# Designing a nanobody against ZapD

The target is cell division protein ZapD from Idiomarina: MSEPVPYVIFEYPLQERFRTYLRLEQGFQQIQTPLDGTDQQALPFFNALFGLLELFERFDLKTELNRDLDAQKQFVQQWARHPQVDKDMVALLLERLAQAQDQLTEGAISIRTLKDEPFLAGMKQRFSQPGCQALFDLPQLQTWLSQSSASQLAHQQQWLAQVSSYQQALSQLLSLLRERAPFETVQTKKGFWQESTDPLAILRMRIPTSDSVYPVVSGHRQRFTIRLMSLTQGQSNAYSHDLEFQLARCYEQ

The starting nanobody, numbered sequentially rather than by an antibody scheme: DVQLVESGGGLVQPGGSLRLSCAASGFDTSILAEGWFRQAPGKEREFIGAIIVSEGSTYYAVSEKGRFTISRDNSKNTLYLQMNSLRPEDTAVYYCAALGTYQGRGRTGFETYWGQGTLVTVSS

Co-folded model of the target and the binder:
Amino acid sequence: MSEPVPYVIFEYPLQERFRTYLRLEQGFQQIQTPLDGTDQQALPFFNALFGLLELFERFDLKTELNRDLDAQKQFVQQWARHPQVDKDMVALLLERLAQAQDQLTEGAISIRTLKDEPFLAGMKQRFSQPGCQALFDLPQLQTWLSQSSASQLAHQQQWLAQVSSYQQALSQLLSLLRERAPFETVQTKKGFWQESTDPLAILRMRIPTSDSVYPVVSGHRQRFTIRLMSLTQGQSNAYSHDLEFQLARCYEQ
Amino acid sequence: DVQLVESGGGLVQPGGSLRLSCAASGFDTSILAEGWFRQAPGKEREFIGAIIVSEGSTYYAVSEKGRFTISRDNSKNTLYLQMNSLRPEDTAVYYCAALGTYQGRGRTGFETYWGQGTLVTVSS
């Protein structure tokens, strides 16, 4: 009766800062894989780490996260006065948001320390050059890999700790945005859905796997379209049938 | 659509222990937090503590001094309250609550869902 239907959850950011947040989230996940002494694990790790450091330079994460966390706090505080809402349960959410903001000061300090680490600074310069990410282009990496596995893991753990406060603060924001947004059924007509709504941060689309269908999203935070595409035998074609799927609207505020 | 059903209440002697359960159904709605409250005869409802569903972090009322432990089994959608070193003043109806979200006309809202309660009596 309630057998689970296999599905994929697709996420799409509708604003540039949320695009950056989702890229950061993926980068934080990618650096977690324990190093094993091989370049097969080390190259993806350093590529992800340097990608994160590049984003930290181009994006003022502390300022942007504080603003978004403040917006969430203001939203939660408005609902705390509502008679349908228990104040103690809402105060729980406010405590979580305040703790996330406290982590941002430590995060900014730790990132400066990480950026100035001499080995990483030297490696990053080589990694940023197009076509210079093969192992023969990276003799300092080869030398670093000759250290014991325990030494390599200790360095990884040290570097992970220096991004941990930002990672935790971002995780708190994204978790709340996702948990606030229940999935609701939508009915596409010939594979098309269009909607105008309050400003969105992220769309989440829970789509059954049975038809090998994926969504293509376009538009902006207040008006978007979803066009379904079919991937059949390796070819992508417009999906022209009606399809029911679940949509979650992660509002910015 | 969310339904909360408490169980595990009953009579227990002072110094004893009891574990309450709260089964949630209608789960397609997003639930942010679940918690425990109690109401003793003639008193107002009192917050005990809650858990953030997505992270498992627990929070307890400032007045709570460590005799009660909240946990959740996400695979069974069941919230637990372990109560130890029970005293006669713990006698109350214990309620499970969930803070859920809903969306209507392009806006997110919050609502607290309540169970019917389960009676705990601590008496010799």

All structures and effects described here come from computation, not from experiment.

1. What does p.Ala33Ile/p.Ile52Phe/p.Glu55Asp/p.Phe110Leu do to the binder? Ala33 (CDR1) grazes target Met89 and Leu92, Ile52 and Glu55 (CDR2) meet target Leu92, Arg96 and Gln172, and Phe110 (CDR3) rests on target Phe75, Val76, Trp79 and Leu93. The variant is favored by the calculation and becomes the parent sequence. Ile33 and Phe52 both reach target Leu93, which Leu110 releases, while Asp55 keeps the salt bridge to target Arg96. Fuller coverage of the nonpolar helix face probably helps, though no substitution can be singled out.

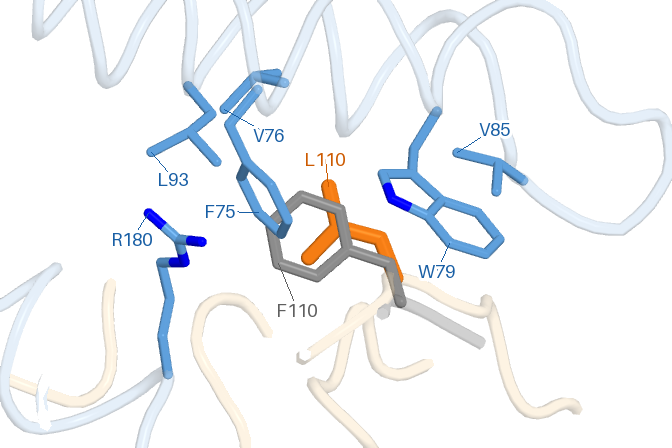
The substitution p.Phe110Leu near target Phe75, Val76, Trp79 and Leu93, with the old side chain gray, the new one orange and target residues blue. Each close-up shows one of several predicted models, with close polar atoms joined by dashes; the text follows the consensus of the predictions, so the two can differ.

2. How does p.Gly35Ala/p.Tyr59Leu/p.Ala97Lys compare? Gly35 (CDR1) brushes target Met89, Ala97 (CDR3) sits against it, and Tyr59 (CDR2) leans on target Leu92. The predicted effect is neutral, so the parent sequence stays. Lys97 forms a salt bridge with target Asp86 and Ala35 closes on Met89, but Leu59 largely lets go of Leu92, and two framework contacts disappear. Gains and losses may cancel.

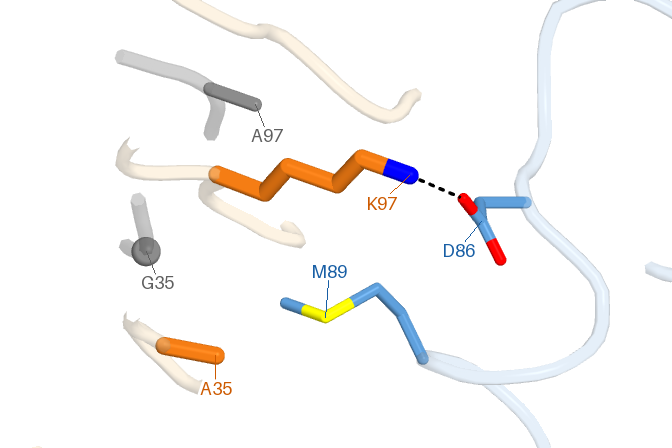
The substitutions p.Ala97Lys/p.Gly35Ala beside target Asp86 and Met89.

3. What follows from p.Ser30Asn/p.Gln103Pro/p.Thr108Gly? Ser30 (CDR1) hydrogen-bonds to the backbone of target Glu179, while Gln103 and Thr108 (CDR3) touch target Pro182 and Arg180, respectively. The result is a better predicted binder, and all three substitutions are kept. Asn30 retains the hydrogen bond and adds target Pro182. Pro103 and Gly108 make little or no contact, but binder Arg107 now lies against target Tyr251, so a resettled CDR3 may contribute.

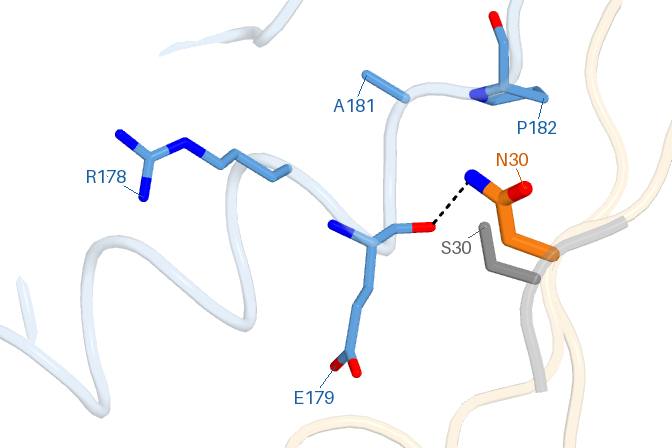
The substitution p.Ser30Asn beside target Glu179, Ala181 and Pro182.

4. Where does p.Phe52Ala/p.Leu99Ile/p.Gly108Pro lead? Phe52 spans target Leu92, Leu93 and Arg96, Leu99 (CDR3) contacts target Met89 and Val90, and Gly108 skims target Phe75 and Trp79. This step is inferior by the score and is dropped. Ile99 keeps the same partners and Pro108 finds target Pro182 and Tyr251, but Ala52 reaches only Arg96. Uncovering the two target leucines is a likely cost, which new hydrogen bonds from CDR2 apparently fail to repay.

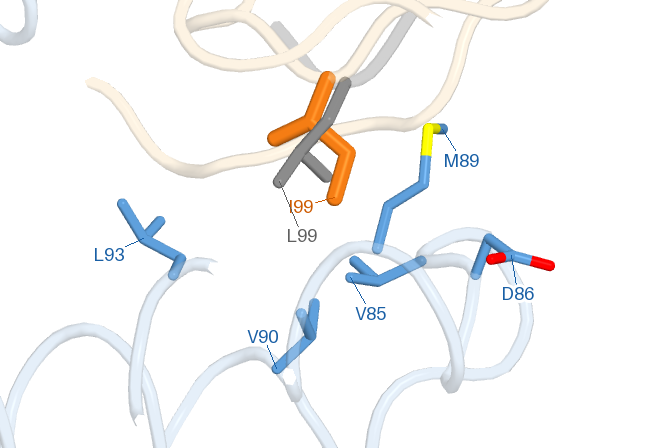
The substitution p.Leu99Ile among target Met89, Val90 and Leu93.

5. Does p.Glu34Met/p.Pro103Arg/p.Gly108Thr shift the prediction? Glu34 (CDR1) lightly touches target Met89, Pro103 has no steady partner, and Gly108 hardly reaches the target. The calculation finds little difference, and the parent sequence stands. Arg103 pairs with target Glu184, while Met34 and Thr108 remain marginal. Binder Ile33, Leu99 and Arg107 each lose a packing contact, perhaps offsetting the salt bridge.

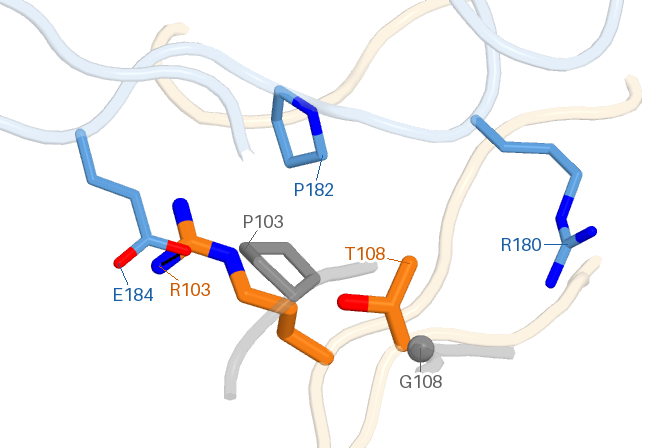
The substitutions p.Gly108Thr/p.Pro103Arg near target Arg180, Pro182 and Glu184.

6. How do the aromatics of p.Ala50Trp/p.Phe52Trp/p.Gly108Tyr fare? Ala50 (CDR2) just reaches target Leu92, Phe52 covers target Leu92, Leu93 and Arg96, and Gly108 grazes target Phe75 and Trp79. The predicted effect is strongly negative, and none is kept. Trp50 meets target Met89 and Leu92, and Tyr108 meets Phe75, but Trp52 misses Leu93. Framework Phe37 and Phe47 also lose target Asp86 and Asp88, suggesting that the added bulk unseats the binder.

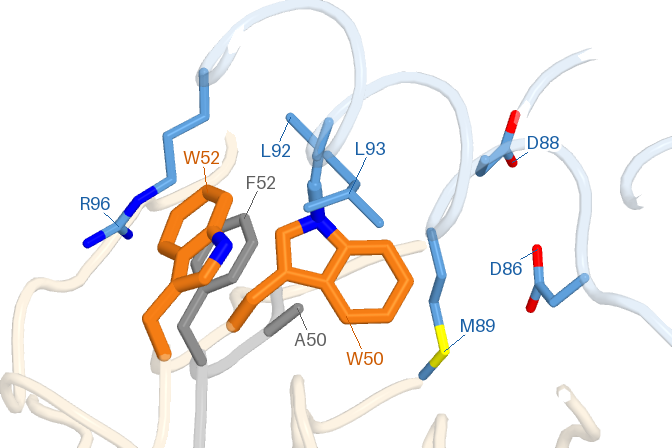
The substitutions p.Phe52Trp/p.Ala50Trp facing target Met89, Leu92, Leu93 and Arg96.

7. What comes of p.Ser54Gly/p.Leu99Gly/p.Glu111Asp? Ser54 (CDR2) lies loosely by target Arg96, Ser175 and Glu179, Leu99 sits on target Met89 and Val90, and Glu111 (CDR3) rests on target Gln84. The variant is a far poorer predicted binder and is discarded. All three new residues make only glancing contact. Glycine at 99 probably leaves a hole in the hydrophobic interface and may also loosen CDR3, where Tyr102 and Leu110 lose contacts.

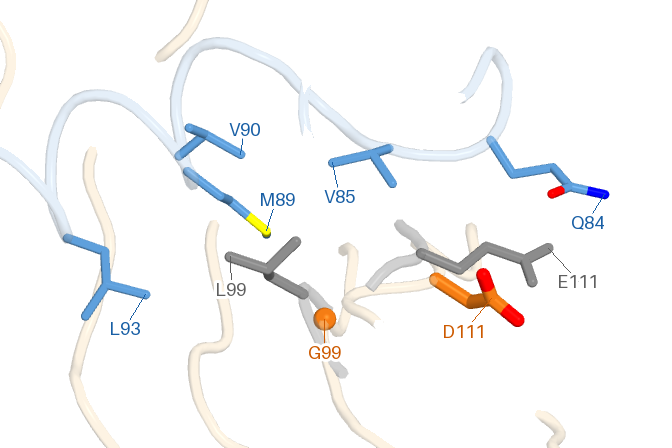
The substitutions p.Leu99Gly/p.Glu111Asp near target Gln84, Met89 and Val90.

8. What is the effect of p.Leu32Arg/p.Ser54Asn/p.Tyr102Met? Leu32 (CDR1) lies against target Leu176 and Glu179, Ser54 is scarcely engaged, and Tyr102 (CDR3) contacts target Trp79. The step is disfavored by the calculation, leaving the parent sequence in place. Arg32 gains a salt bridge to target Glu179 and a hydrogen bond to target Ser175, Asn54 stays peripheral, and Met102 has no lasting contact. The lost aromatic packing, or the cost of partly burying a charge, may outweigh the new bonds.

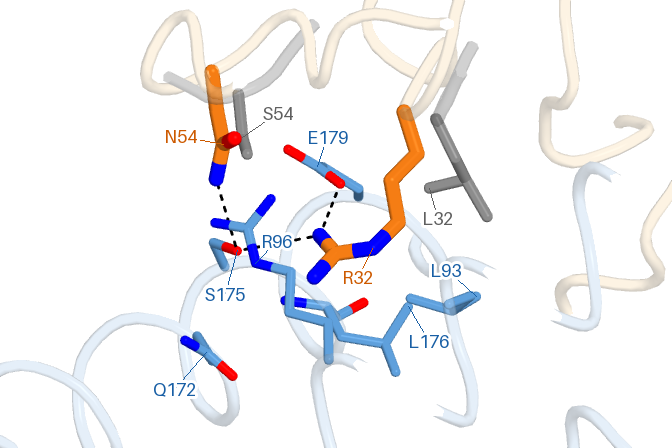
The substitutions p.Leu32Arg/p.Ser54Asn beside target Ser175, Leu176 and Glu179.

9. How does the design respond to p.Phe52Asp/p.Ala98Leu/p.Gly108Met? Phe52 lies across target Leu92, Leu93 and Arg96, whereas Ala98 (CDR3) only brushes target Met89, and Gly108 target Phe75 and Trp79. It is far inferior by the score, so the substitutions are dropped. Asp52 pairs with Arg96 but abandons both leucines, and binder Asp55 and Ser57 lose their bonds to that arginine. Leu98 adds little, and Met108 reaches target Arg180, Pro182 and Tyr251. The new salt bridge seems merely to replace an old one at the expense of nonpolar packing.

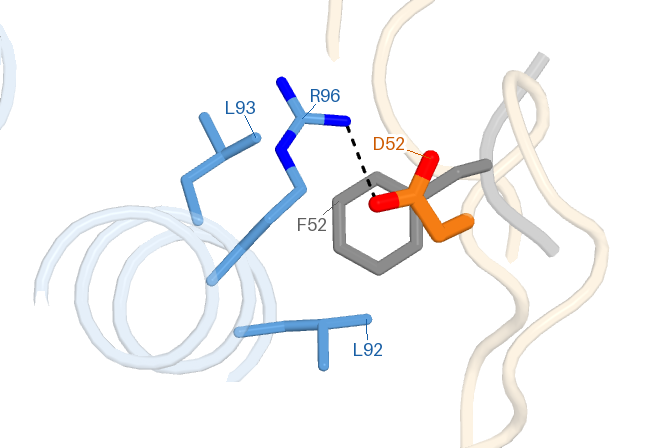
The substitution p.Phe52Asp facing target Leu92, Leu93 and Arg96.

10. What happens with p.Ser54Arg/p.Ser57Asp/p.Tyr59Asn/p.Gly108Ala? Ser57 (CDR2) hydrogen-bonds to target Arg96, Tyr59 touches target Leu92, and Ser54 and Gly108 make only faint contact. Predicted binding is about level, and the parent sequence is retained. Arg54 and Asp57 form salt bridges with target Glu179 and Arg96, Asn59 still meets Leu92, and Ala108 touches target Pro182. Repulsion between binder Arg54 and target Arg96, together with packing lost by binder Ile33 and Tyr102, may absorb the benefit.

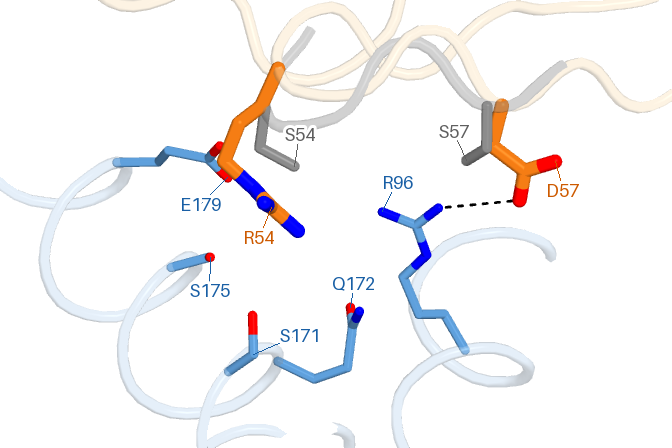
The substitutions p.Ser54Arg/p.Ser57Asp near target Arg96, Ser175 and Glu179.

11. Does p.Phe52Tyr/p.Thr101Met/p.Arg107Val alter the picture? Phe52 covers target Leu92, Leu93 and Arg96. In CDR3, Thr101 contacts target Arg180, and Arg107 engages target Tyr251 and the backbone of Gln253. The calculation strongly disfavors this step, and it is not kept. Tyr52 hydrogen-bonds to the Leu92 backbone but no longer packs against either leucine. Met101 adds target Phe75 and Glu179, while Val107 loses both of the arginine's partners. A ring displaced by its hydroxyl and a lost CDR3 anchor are both plausible causes.

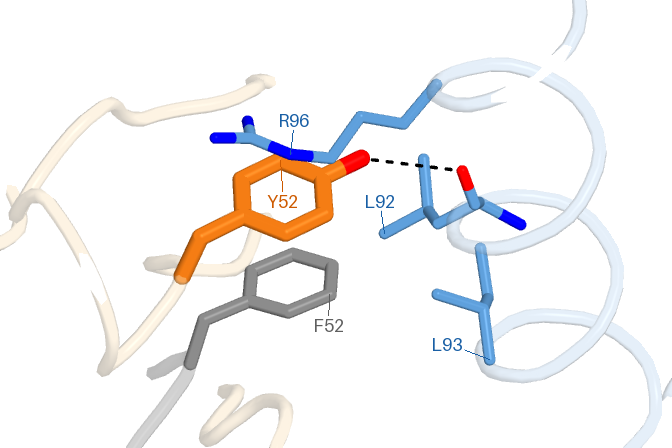
The substitution p.Phe52Tyr beside target Leu92, Leu93 and Arg96.

12. What does p.Gly100Ala/p.Gly109Arg/p.Glu111Ser, all within CDR3, bring? Gly100 has no stable contact, Gly109 skims target Phe75 and Trp79, and Glu111 rests on target Gln84. The score hardly moves, so the parent sequence remains. Ala100 stays unengaged and Ser111 touches only lightly. Arg109 settles on Trp79 as binder Tyr102 leaves it, which looks like an even exchange.

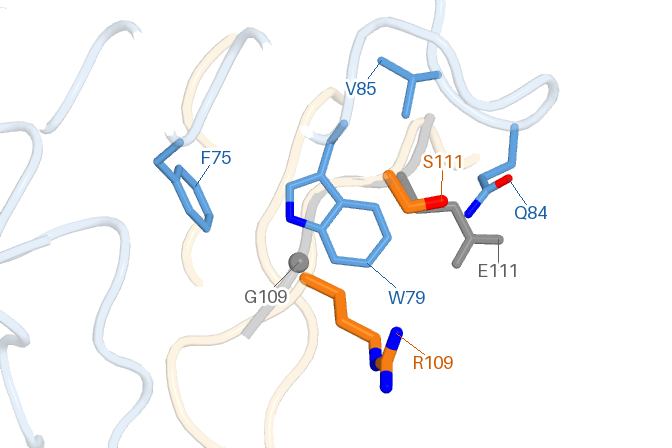
The substitutions p.Glu111Ser/p.Gly109Arg near target Phe75, Trp79, Gln84 and Val85.

13. How does p.Asp28Asn/p.Glu34Met/p.Glu111Ser fare? Asp28 (CDR1) grazes target Pro182, Glu34 grazes target Met89, and Glu111 contacts target Gln84. The predicted effect is positive, and this becomes the parent sequence. The new residues all touch the target only faintly, so contacts do not explain the gain. Removing three negative charges may suit a site with several acidic residues. Met34 and Ser111 each appear in an earlier neutral step, which hints at Asn28 or the combination without isolating either.

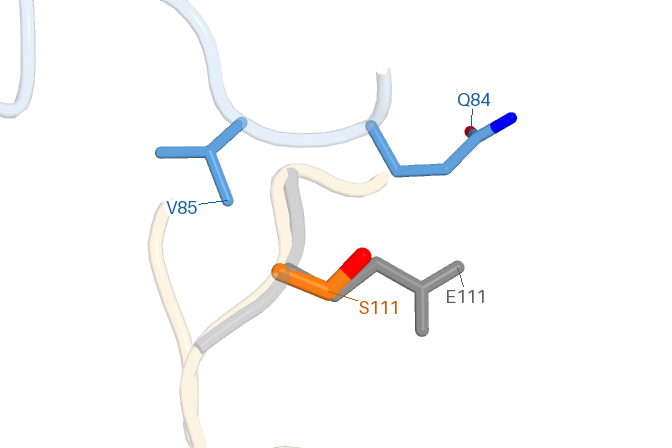
The substitution p.Glu111Ser beside target Gln84 and Val85.

14. What results from p.Asn30Ala/p.Asp55Gly/p.Ala97Trp/p.Gly108Tyr? Asn30 bonds to the backbone of target Glu179 and Ala181, Asp55 pairs with target Arg96, Ala97 meets target Met89, and Gly108 skims target Phe75 and Trp79. This is a much poorer predicted binder and is set aside. Trp97 adds target Asp86, and Tyr108 spreads over target Ala181, Pro182, Glu184 and Tyr251, but Ala30 and Gly55 give up the hydrogen bonds and the salt bridge. Those polar anchors may matter more than the added surface, and the bulk itself may also hurt.

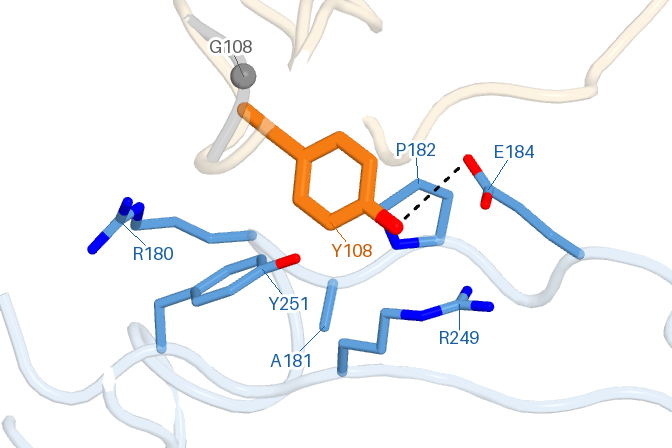
The substitution p.Gly108Tyr among target Ala181, Pro182, Glu184 and Tyr251.

The best design carries the substitutions of steps 1, 3 and 13 and is far superior to the start by the score, with a confidently predicted interface: DVQLVESGGGLVQPGGSLRLSCAASGFNTNILIMGWFRQAPGKEREFIGAIFVSDGSTYYAVSEKGRFTISRDNSKNTLYLQMNSLRPEDTAVYYCAALGTYPGRGRGGLSTYWGQGTLVTVSS

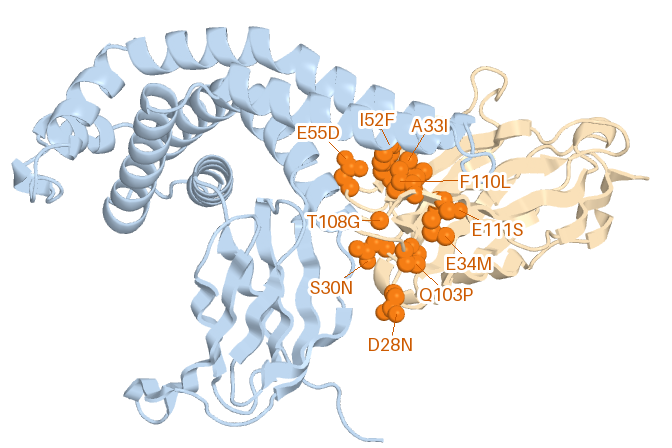
The whole final complex, with the target pale blue, the binder pale orange and side chains that differ from the start as orange spheres.

What, then, does ZapD want from a binder? The predictions favor close nonpolar cover of target Met89, Val90, Leu92 and Leu93, supplied chiefly by binder Ile33, Phe52 and Leu99, with binder Tyr102 and Leu110 on the patch around target Trp79. They also favor polar anchors around this core: binder Asp55 and Ser57 at target Arg96, Asn30 at the backbone of target Glu179 and Ala181, and Arg107 at target Tyr251 and Gln253. Binder Thr112 and the framework aromatics Phe37, Phe47 and Trp114, never varied here, meet the target stretch from Gln84 to Met89.

The predictions disfavor every variant that replaces Phe52, even with another aromatic, as well as those with glycine at binder position 99 or with proline, methionine or tyrosine at 108. Extra salt bridges bring no predicted gain where packing is lost alongside them, whereas shedding peripheral acidic side chains is favored as a set. Because the substitutions always come in groups, each preference for a single position remains an inference.